# Designing a Minibinder Against a Mut7-C RNAse Domain

The target is the Mut7-C RNAse domain-containing protein from Syntrophobacteraceae.

Target sequence: MSERPSPEKRFVVDIMLGKVAKWLRILGFDARCLRVDSSAQVTRFREEGRIIVTRRRQWCGSTGVFCLTSNDPSEQLKELIAAVPIRLEELRPLRRCILCNLDLEVLPRDRVFGRVPDFVFETNECFHHCPGCGRIYWPGTHLVRMVERMRRELNWSG

Starting binder sequence: SDFAILAEALIDIMEVVDDLIDEDVPVPEALRRLGRLVPRLVRRAARRSPEAGEIVAEIGEVYAQQLIDYDERRRR

The predicted pose of the binder on its target:
């Protein structure tokens, strides 16, 4: 799944919608999160081909701008899904740093030792990292292994 | 749509993780709760599309990684 090219849709998400930006990054989309407070910014981001997501009414009605009305993050996600068509084949989980919005890069296993919990290191062969903040990521399927290991080590708690 | 099913799973996972962080739940317990929730969401999504099921599983792993990273930073 993570071998496919980066998603083509790119976003600018107004800072008041930080959880929306996080969700988009989790799905693999380039999603800049910043204050959108001038028409010059709106024009520039639109010309860059970015989809603009905001709650500020003054930008509503502009081409390429999607306005969300709710204060609740769950409702905000529902509004976004209704407004911006996204297909499953566009999604690239674990391809982007959720903090820095940078593409993740492969990190050789011999550089990971001591930088993640031992059980993560022991159960994974491939790692990625953010070149900006250094945060390390690893492929899916380890959740089940972590739960099973914790049950064995916490035998009495089930 | 298939994406709508995925969005429902995302919301469920997000709400659980947010609650666990807000309540300062120990990371082993938080991972245990995710370990019960995520497989159910994967099976539900997979009935509609095997691809959707795989994506829900990967999203669950991303949130598990955030909990581990949160725990690591707190201990430093």
């Amino acid at each position: 799944m993570s071998e496919r090219p980066s998603p083509e849709k790119r976003f600018v998400v107004d800072i008041m919608l930080g959880k929306v930006a996080k969700w988009l990054r989790i799905l693999g989309f380039d999603a800049r999160c910043l204050r959108v407070d001038s028409s010059a910014q709106v024009t520039r981001f639109r010309e860059e081909g970015r989809i603009i997501v905001t709650r500020r009414r003054q930008w509503c009605g502009s081409t390429g701008v999607f306005c969300l009305t709710s204060n609740d993050p769950s409702e905000q996600l529902k509004e976004l899904i209704a407004a911006v068509p996204i297909r499953l084949e566009e999604l690239r989980p674990l391809r982007r740093c959720i903090l820095c919005n940078l593409d993740l890069e492969v990190l050789p296993r011999d550089r990971v030792f001591g930088r993640v919990p031992d059980f993560v290191f022991e159960t994974n062969e491939c790692f990625h990292h953010c070149p900006g903040c250094g945060r390390i990521y690893w492929p899916g399927t380890h959740l089940v292994r972590m739960v099973e290991r914790m049950r064995r080590e916490l035998n009495w708690s089930g | 749509s298939d994406f709508a099913i995925l969005a429902e799973a995302l919301i469920d996972i997000m709400e659980v993780v947010d609650d666990l962080i807000d309540e300062d739940v120990p990371v082993p317990e938080a991972l245990r709760r995710l370990g019960r929730l995520v497989p159910r969401l994967v099976r539900r999504a997979a009935r509609r599309s095997p691809e959707a099921g795989e994506i829900v599983a990967e999203i669950g792993e991303v949130y598990a990684q955030q909990l581990i990273d949160y725990d690591e930073r707190r201990r430093r």

None of these binders has been made or tested; the structures and the effects on binding are all computed.

## The greasy face of helix 1

The first variant carries A7N. Ala7 sits in the binder's helix 1, where its small side chain rests against the target's Ile81. In the modelled complex, A7N renders the binder less sticky toward the target, so the parent stays as it was. Asn7 still reaches Ile81, and the binder's Arg32 picks up the target's Trp156. A likely reason is that a polar amide gains little from an oily isoleucine.

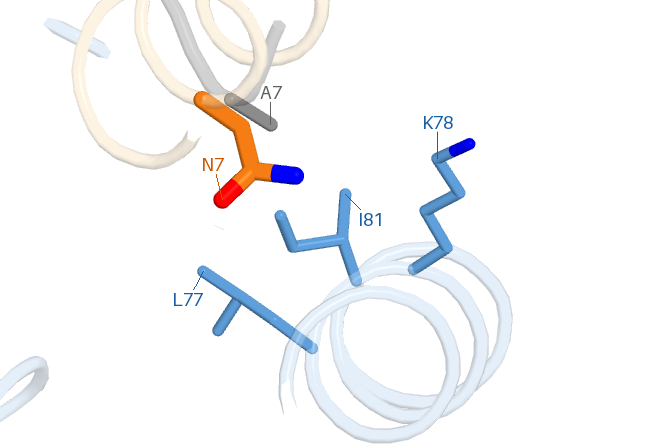
A7N, with the old side chain in gray, the new one in orange and the target's Leu77, Lys78 and Ile81 in blue. In every panel, a dashed line is a polar contact in that particular model; the text goes by what most predictions agree on, which may be fewer bonds.

One turn earlier in helix 1 is Phe3, the site of F3D. The phenyl ring nestles among the target's Leu27, Ile81, Ile86 and Leu91. For F3D, the model expects binding to fall, and the parent is kept. Asp3 holds on to Ile81 alone, while neighboring Ala7 loses its own contact there. Ile55 in helix 3 gains Pro93. The probable cause is a negative charge placed where the target offers hydrophobic side chains.

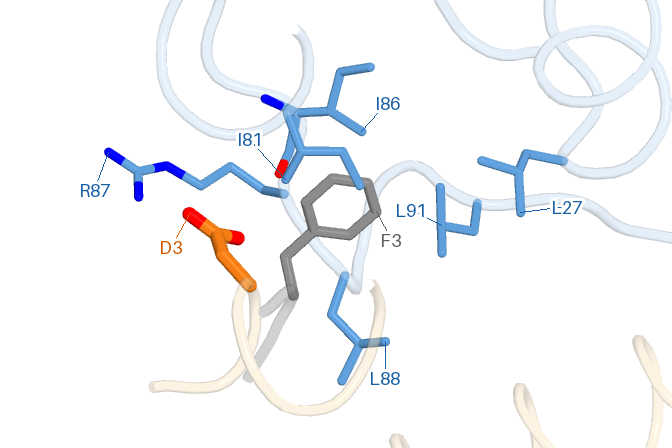
F3D, with the target's Leu27, Ile81, Ile86, Arg87, Leu88 and Leu91.

## Helices 1 and 3 together

The next variant combines I11L, D18Y and I68F. In helix 1, Ile11 lies against the target's Ser74, Leu77 and Lys78, and Asp18 forms a salt bridge with Lys19. In helix 3, Ile68 meets Pro117, Phe119, Trp138 and Met146. Predicted binding after the three mutations is far worse than that of the parent, which remains in place. The model doesn't settle on a reliable placement for this variant, so there are no new contacts to interpret, and the loss can't be assigned to any one mutation.

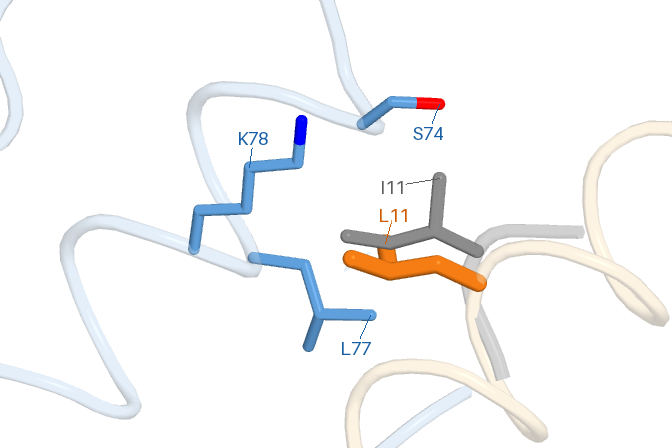
I11L, with the target's Ser74, Leu77 and Lys78.

A52W brings a large aromatic side chain to helix 3. The parent's Ala52 makes only marginal contact with the target's Leu88. For this variant, the predicted change in affinity is a loss, and the parent carries on. Trp52 does cover Leu88, but the binder's Asp2 and Leu6 both lose that same residue. Met14 moves from Trp23 to Leu77, while Phe3 gains Trp23 and Ile55 gains Pro93. The new side chain may simply be too bulky, displacing neighbors that already served Leu88.

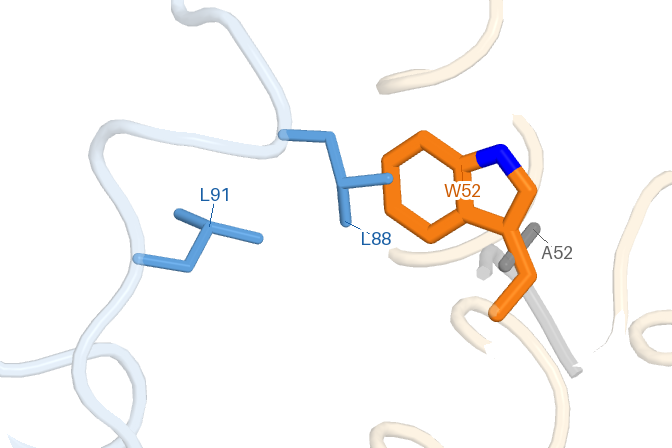
A52W, with the target's Leu88 and Leu91.

Another triple variant joins D18W, Q65L and I68Q. Asp18 again starts with its salt bridge to the target's Lys19, and Ile68 with its hydrophobic neighbors. Gln65, in helix 3, touches Trp138 and hydrogen-bonds to that residue's backbone. With all three mutations, the binder is expected to bind far less tightly, so the parent is unchanged. Once more the model gives no dependable arrangement of the complex, and the contacts can't show which mutation matters most.

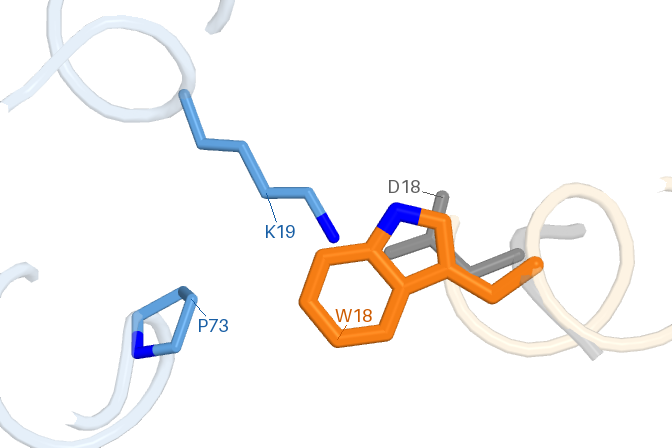
D18W, laid onto the earlier design's pose, with the target's Lys19 and Pro73.

## Helix 3 beside Trp138 to Leu143

E61S shortens a side chain in the middle of helix 3. Glu61 lies against the target's Gly140 and His142 and hydrogen-bonds to the backbone of His142 and Leu143. In the modelled complex, E61S renders the binder stickier toward the target, and this variant becomes the parent. Ser61 now hydrogen-bonds to the backbone of Trp138. Nearby, Ala57 gains Gly140, Pro39 gains Val144, and Ile55 exchanges Leu88 for Pro93; Val62 loses Leu94 and Gln66 loses Ile98. Perhaps a small, neutral side chain lets this stretch fit more closely.

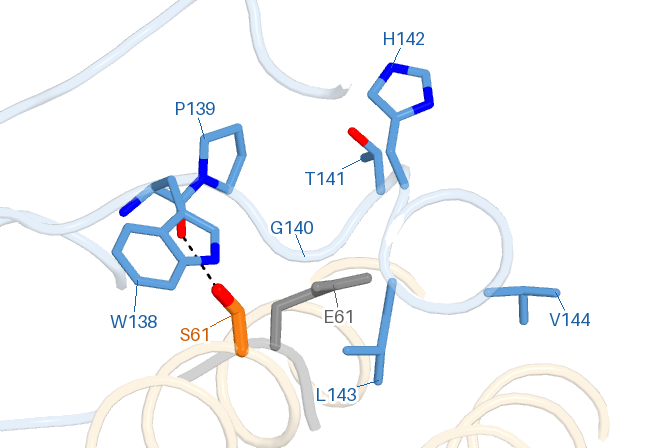
E61S, with the target's Trp138, Pro139, Gly140, Thr141, His142, Leu143 and Val144.

## Phe3, Ile68 and Tyr63

F3Q returns to helix 1 with a polar but uncharged side chain. Phe3 still sits among the target's Leu27, Ile81, Ile86 and Leu91. For F3Q, the model expects binding to fall, and the parent stays. Gln3 keeps only Ile81. Ala7 loses Ile81 and Ala57 loses Gly140, though Val62 gains Leu94. The amide probably can't replace the hydrophobic contact that the ring supplied.

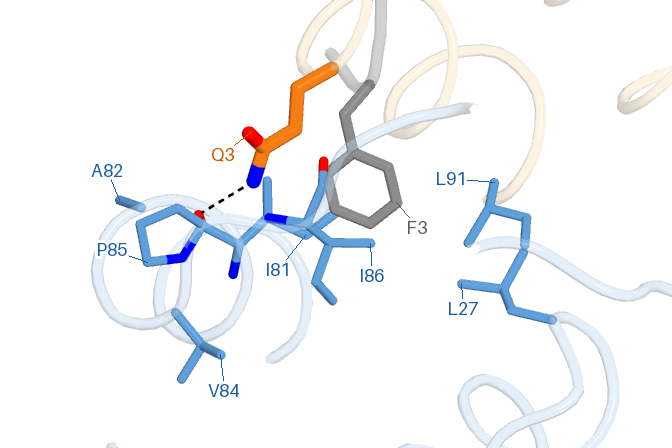
F3Q, with the target's Leu27, Ile81, Ala82, Val84, Pro85, Ile86 and Leu91.

I68F, alone this time, exchanges one hydrophobic side chain for a larger one near the end of helix 3. In the parent, Ile68 touches the target's Pro117, Phe119 and Trp138. Predicted binding after I68F is worse than that of the parent, which is retained. Phe68 keeps Phe119 and Trp138, loses Pro117 and gains Met150. The contacts alone don't explain the drop; the ring's extra size may be part of it.

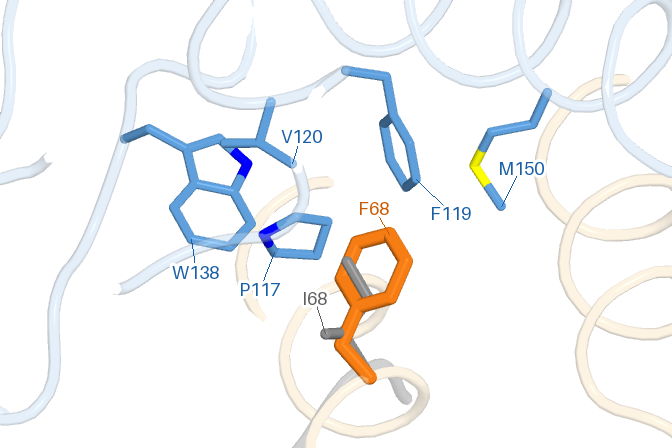
I68F, with the target's Pro117, Phe119, Val120, Trp138 and Met150.

Y63R replaces an aromatic residue in helix 3 with a positively charged one. Tyr63 lies against the target's Lys22 and Ile26 and hydrogen-bonds to Trp23. The predicted affinity change is a large loss, and the parent remains. Arg63 keeps Ile26 only, and the binder's Gln66 loses its hydrogen bond to Lys22. New contacts elsewhere, from Leu10 to Leu27, Ser61 to the backbone of Pro139 and Val62 to Leu94, don't make up for it in the prediction. Arginine's positive charge is likely unwelcome so near Lys22.

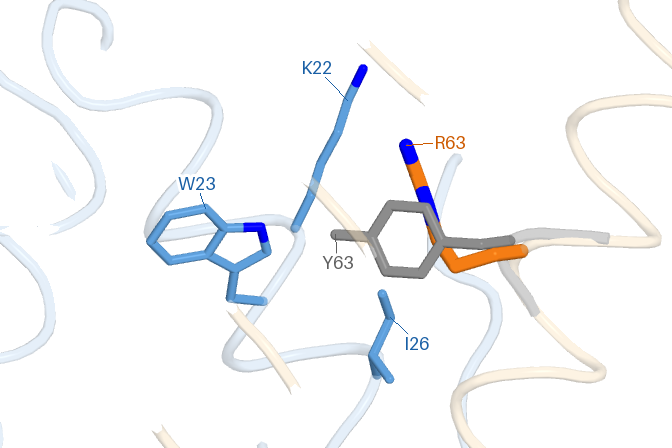
Y63R, with the target's Lys22, Trp23 and Ile26.

F3R tests a positive charge at the helix 1 position where Phe3 meets the target's Leu27, Ile81, Ile86 and Leu91. With F3R, the binder is expected to bind far less tightly, and the parent is kept. Arg3 retains Ile81 and Ile86 but gives up Leu27 and Leu91. Leu10 picks up Leu27 and Ile55 picks up Leu88, while Ala57 loses Gly140 and Gln66 loses its hydrogen bond to Lys22. A charged group is probably a poor match for these aliphatic side chains.

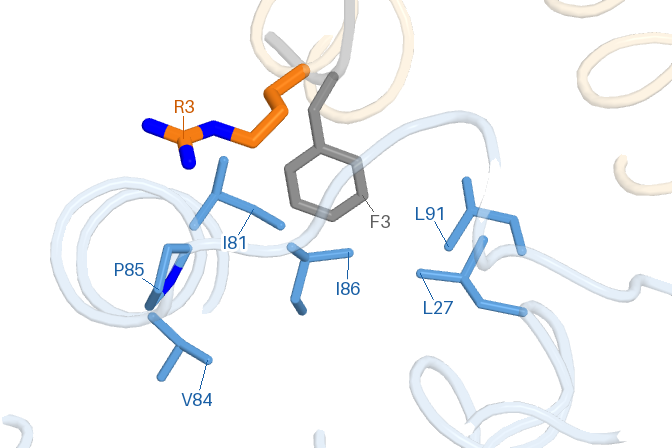
F3R, with the target's Leu27, Ile81, Val84, Pro85, Ile86 and Leu91.

## Helix 3 at Gly140

A57S adds a single hydroxyl to helix 3. The parent's Ala57 rests against the target's Gly140. In the modelled complex, A57S renders the binder stickier toward the target, and the variant becomes the new parent. Ser57 hydrogen-bonds to the backbone of Gly140 and Thr141, although Ile68 loses Phe119. The likely benefit is that serine offers polar backbone a partner while staying small.

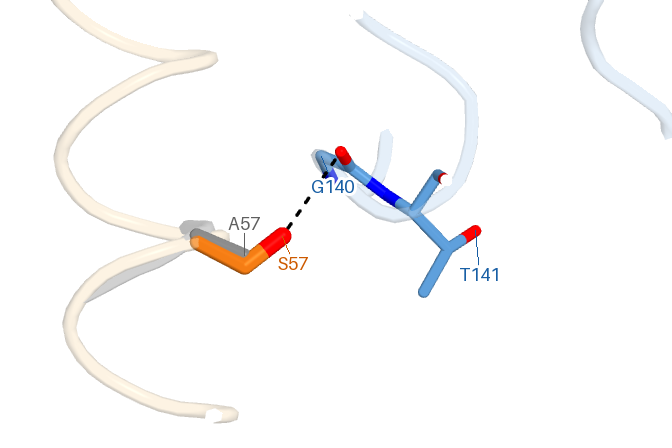
A57S, with the target's Gly140 and Thr141.

The next variant reverses that mutation, combining S57A with D2A and E58R. Asp2, in helix 1, touches the target's Leu88; Ser57 has its backbone hydrogen bonds; Glu58, in helix 3, lies against Pro93, Leu94 and Pro139. For the trio, the model expects binding to fall, and the parent stands. Ala2 has no lasting contact, Ala57 merely touches Gly140, and Arg58 loses Pro139. Ser61 gains Pro139 and Ile68 regains Phe119, while Pro28 loses Met150. Losing the Ser57 hydrogen bonds may contribute, but the three effects can't be separated.

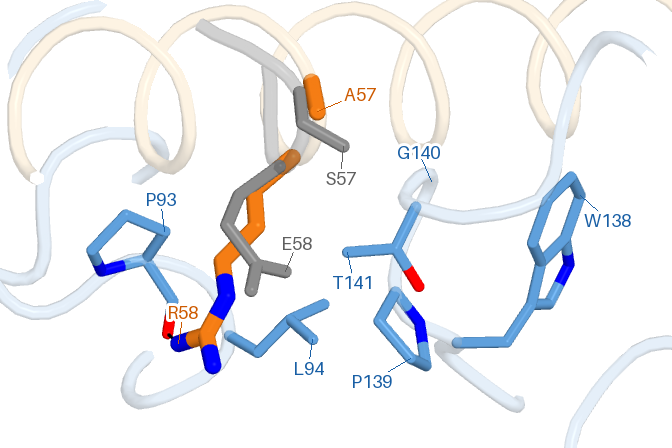
S57A and E58R, with the target's Pro93, Leu94, Trp138, Pro139, Gly140 and Thr141.

## All three helices

F3M, M14D and P28E arrive together. Phe3 has its usual hydrophobic neighbors on the target, Met14 in helix 1 sits against Trp23, and Pro28 in helix 2 touches Met150. Predicted binding after these mutations is better than that of the parent, so the variant takes over that role. Met3 keeps Ile81, Ile86 and Leu91. Asp14 forms salt bridges with Lys19 and Lys22, and Glu28 reaches Met150 and Leu154. Ile68 gains Phe119 and Trp138, though Ser57 loses Thr141, and Ala64 and Gln65 lose contacts with Trp138. Asp14's charge suits the two lysines, but nothing here isolates its share of the gain.

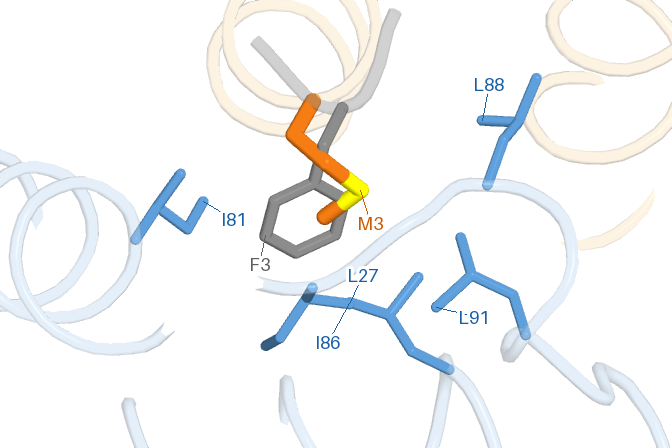
F3M, with the target's Leu27, Ile81, Ile86, Leu88 and Leu91.

A7S, L31Y and E58Y likewise span the three helices. Ala7 now touches the target's Leu77, Leu31 in helix 2 covers Phe119 and Met150, and Glu58 meets Pro93 and Pro139 and hydrogen-bonds to the backbone of Gly140. The predicted affinity is at parity, and the parent is kept. Ser7 has only light contact, Tyr31 loses Met150, and Tyr58 trades Pro139 and the hydrogen bond for Leu94. Met3 gains Arg87 and Leu88, but Asp14 loses its salt bridge to Lys22. Gains and losses may roughly cancel.

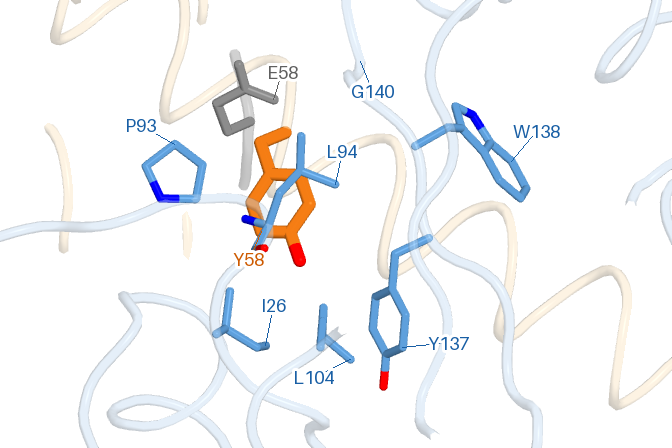
E58Y, with the target's Ile26, Pro93, Leu94, Leu104, Tyr137, Trp138 and Gly140.

## Along helix 3

A52L, E58Q and Q65R all fall in helix 3. Ala52 barely meets the target's Leu88, Glu58 has its prolines and Gly140 hydrogen bond, and Gln65 lies against Trp138. With these mutations, the binder is expected to bind about as tightly, and the parent stays. Leu52 covers Leu88, but Leu6 loses it. Gln58 keeps Glu58's contacts and adds Leu94. Arg65 hydrogen-bonds to the backbone of Ile136, yet it sits close to Arg135, whose like charge may offset the benefit.

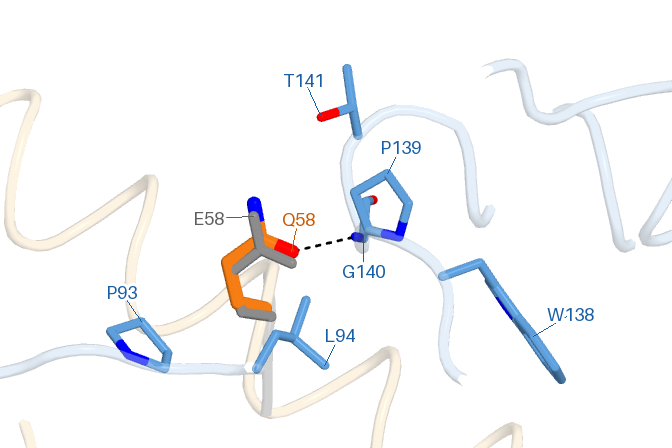
E58Q, with the target's Pro93, Leu94, Trp138, Pro139, Gly140 and Thr141.

A64M lengthens a small side chain in helix 3 that only grazes the target's Leu143 and Met146. In the modelled complex, A64M renders the binder no more or less sticky toward the target, and the parent is unchanged. Met64 reaches Phe119 and Met146, but Ile68 loses Phe119. The new contact may largely replace an old one.

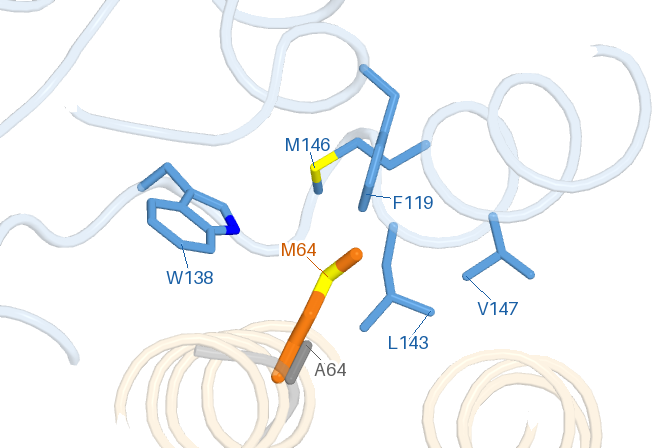
A64M, with the target's Phe119, Trp138, Leu143, Met146 and Val147.

The overall best is therefore the variant that added F3M, M14D and P28E to E61S and A57S. Its predicted binding is far better than that of the starting design.

Final binder sequence: SDMAILAEALIDIDEVVDDLIDEDVPVEEALRRLGRLVPRLVRRAARRSPEAGEIVSEIGSVYAQQLIDYDERRRR

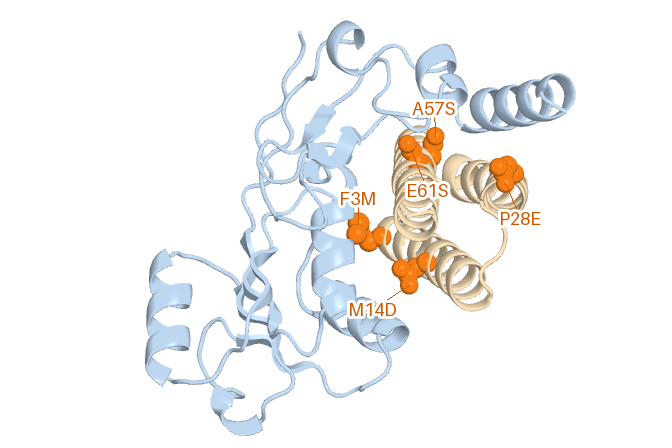
The whole final complex, with the target in pale blue, the binder in pale orange and the side chains that differ from the start as orange spheres.

## What this target wants from a binder

On helix 1, the predictions favor a hydrophobic side chain at position 3, facing Ile81, Ile86 and Leu91. Asp, Gln and Arg all lower predicted binding there; Met appears in a favorable combination. Position 7 looks best kept small, since Asn is unfavorable and Ser is neutral only in company. Acidic residues at 14 and 18 suit Lys19 and Lys22, although neither position was tested alone.

On helix 3, small serines at 57 and 61 are favored beside the backbone from Trp138 to Thr141. Tyr63 should stay aromatic and uncharged near Lys22, as Arg is strongly disfavored. Ile68 suits its hydrophobic surroundings better than Phe does; Gln was tried only in a poor combination. At 52, Trp is unfavorable, while Leu is tolerated in a neutral trio. Above all, the predictions advise against putting charge into the greasy patch around position 3, positive charge beside the lysines, or bulk where neighbors already fill the space.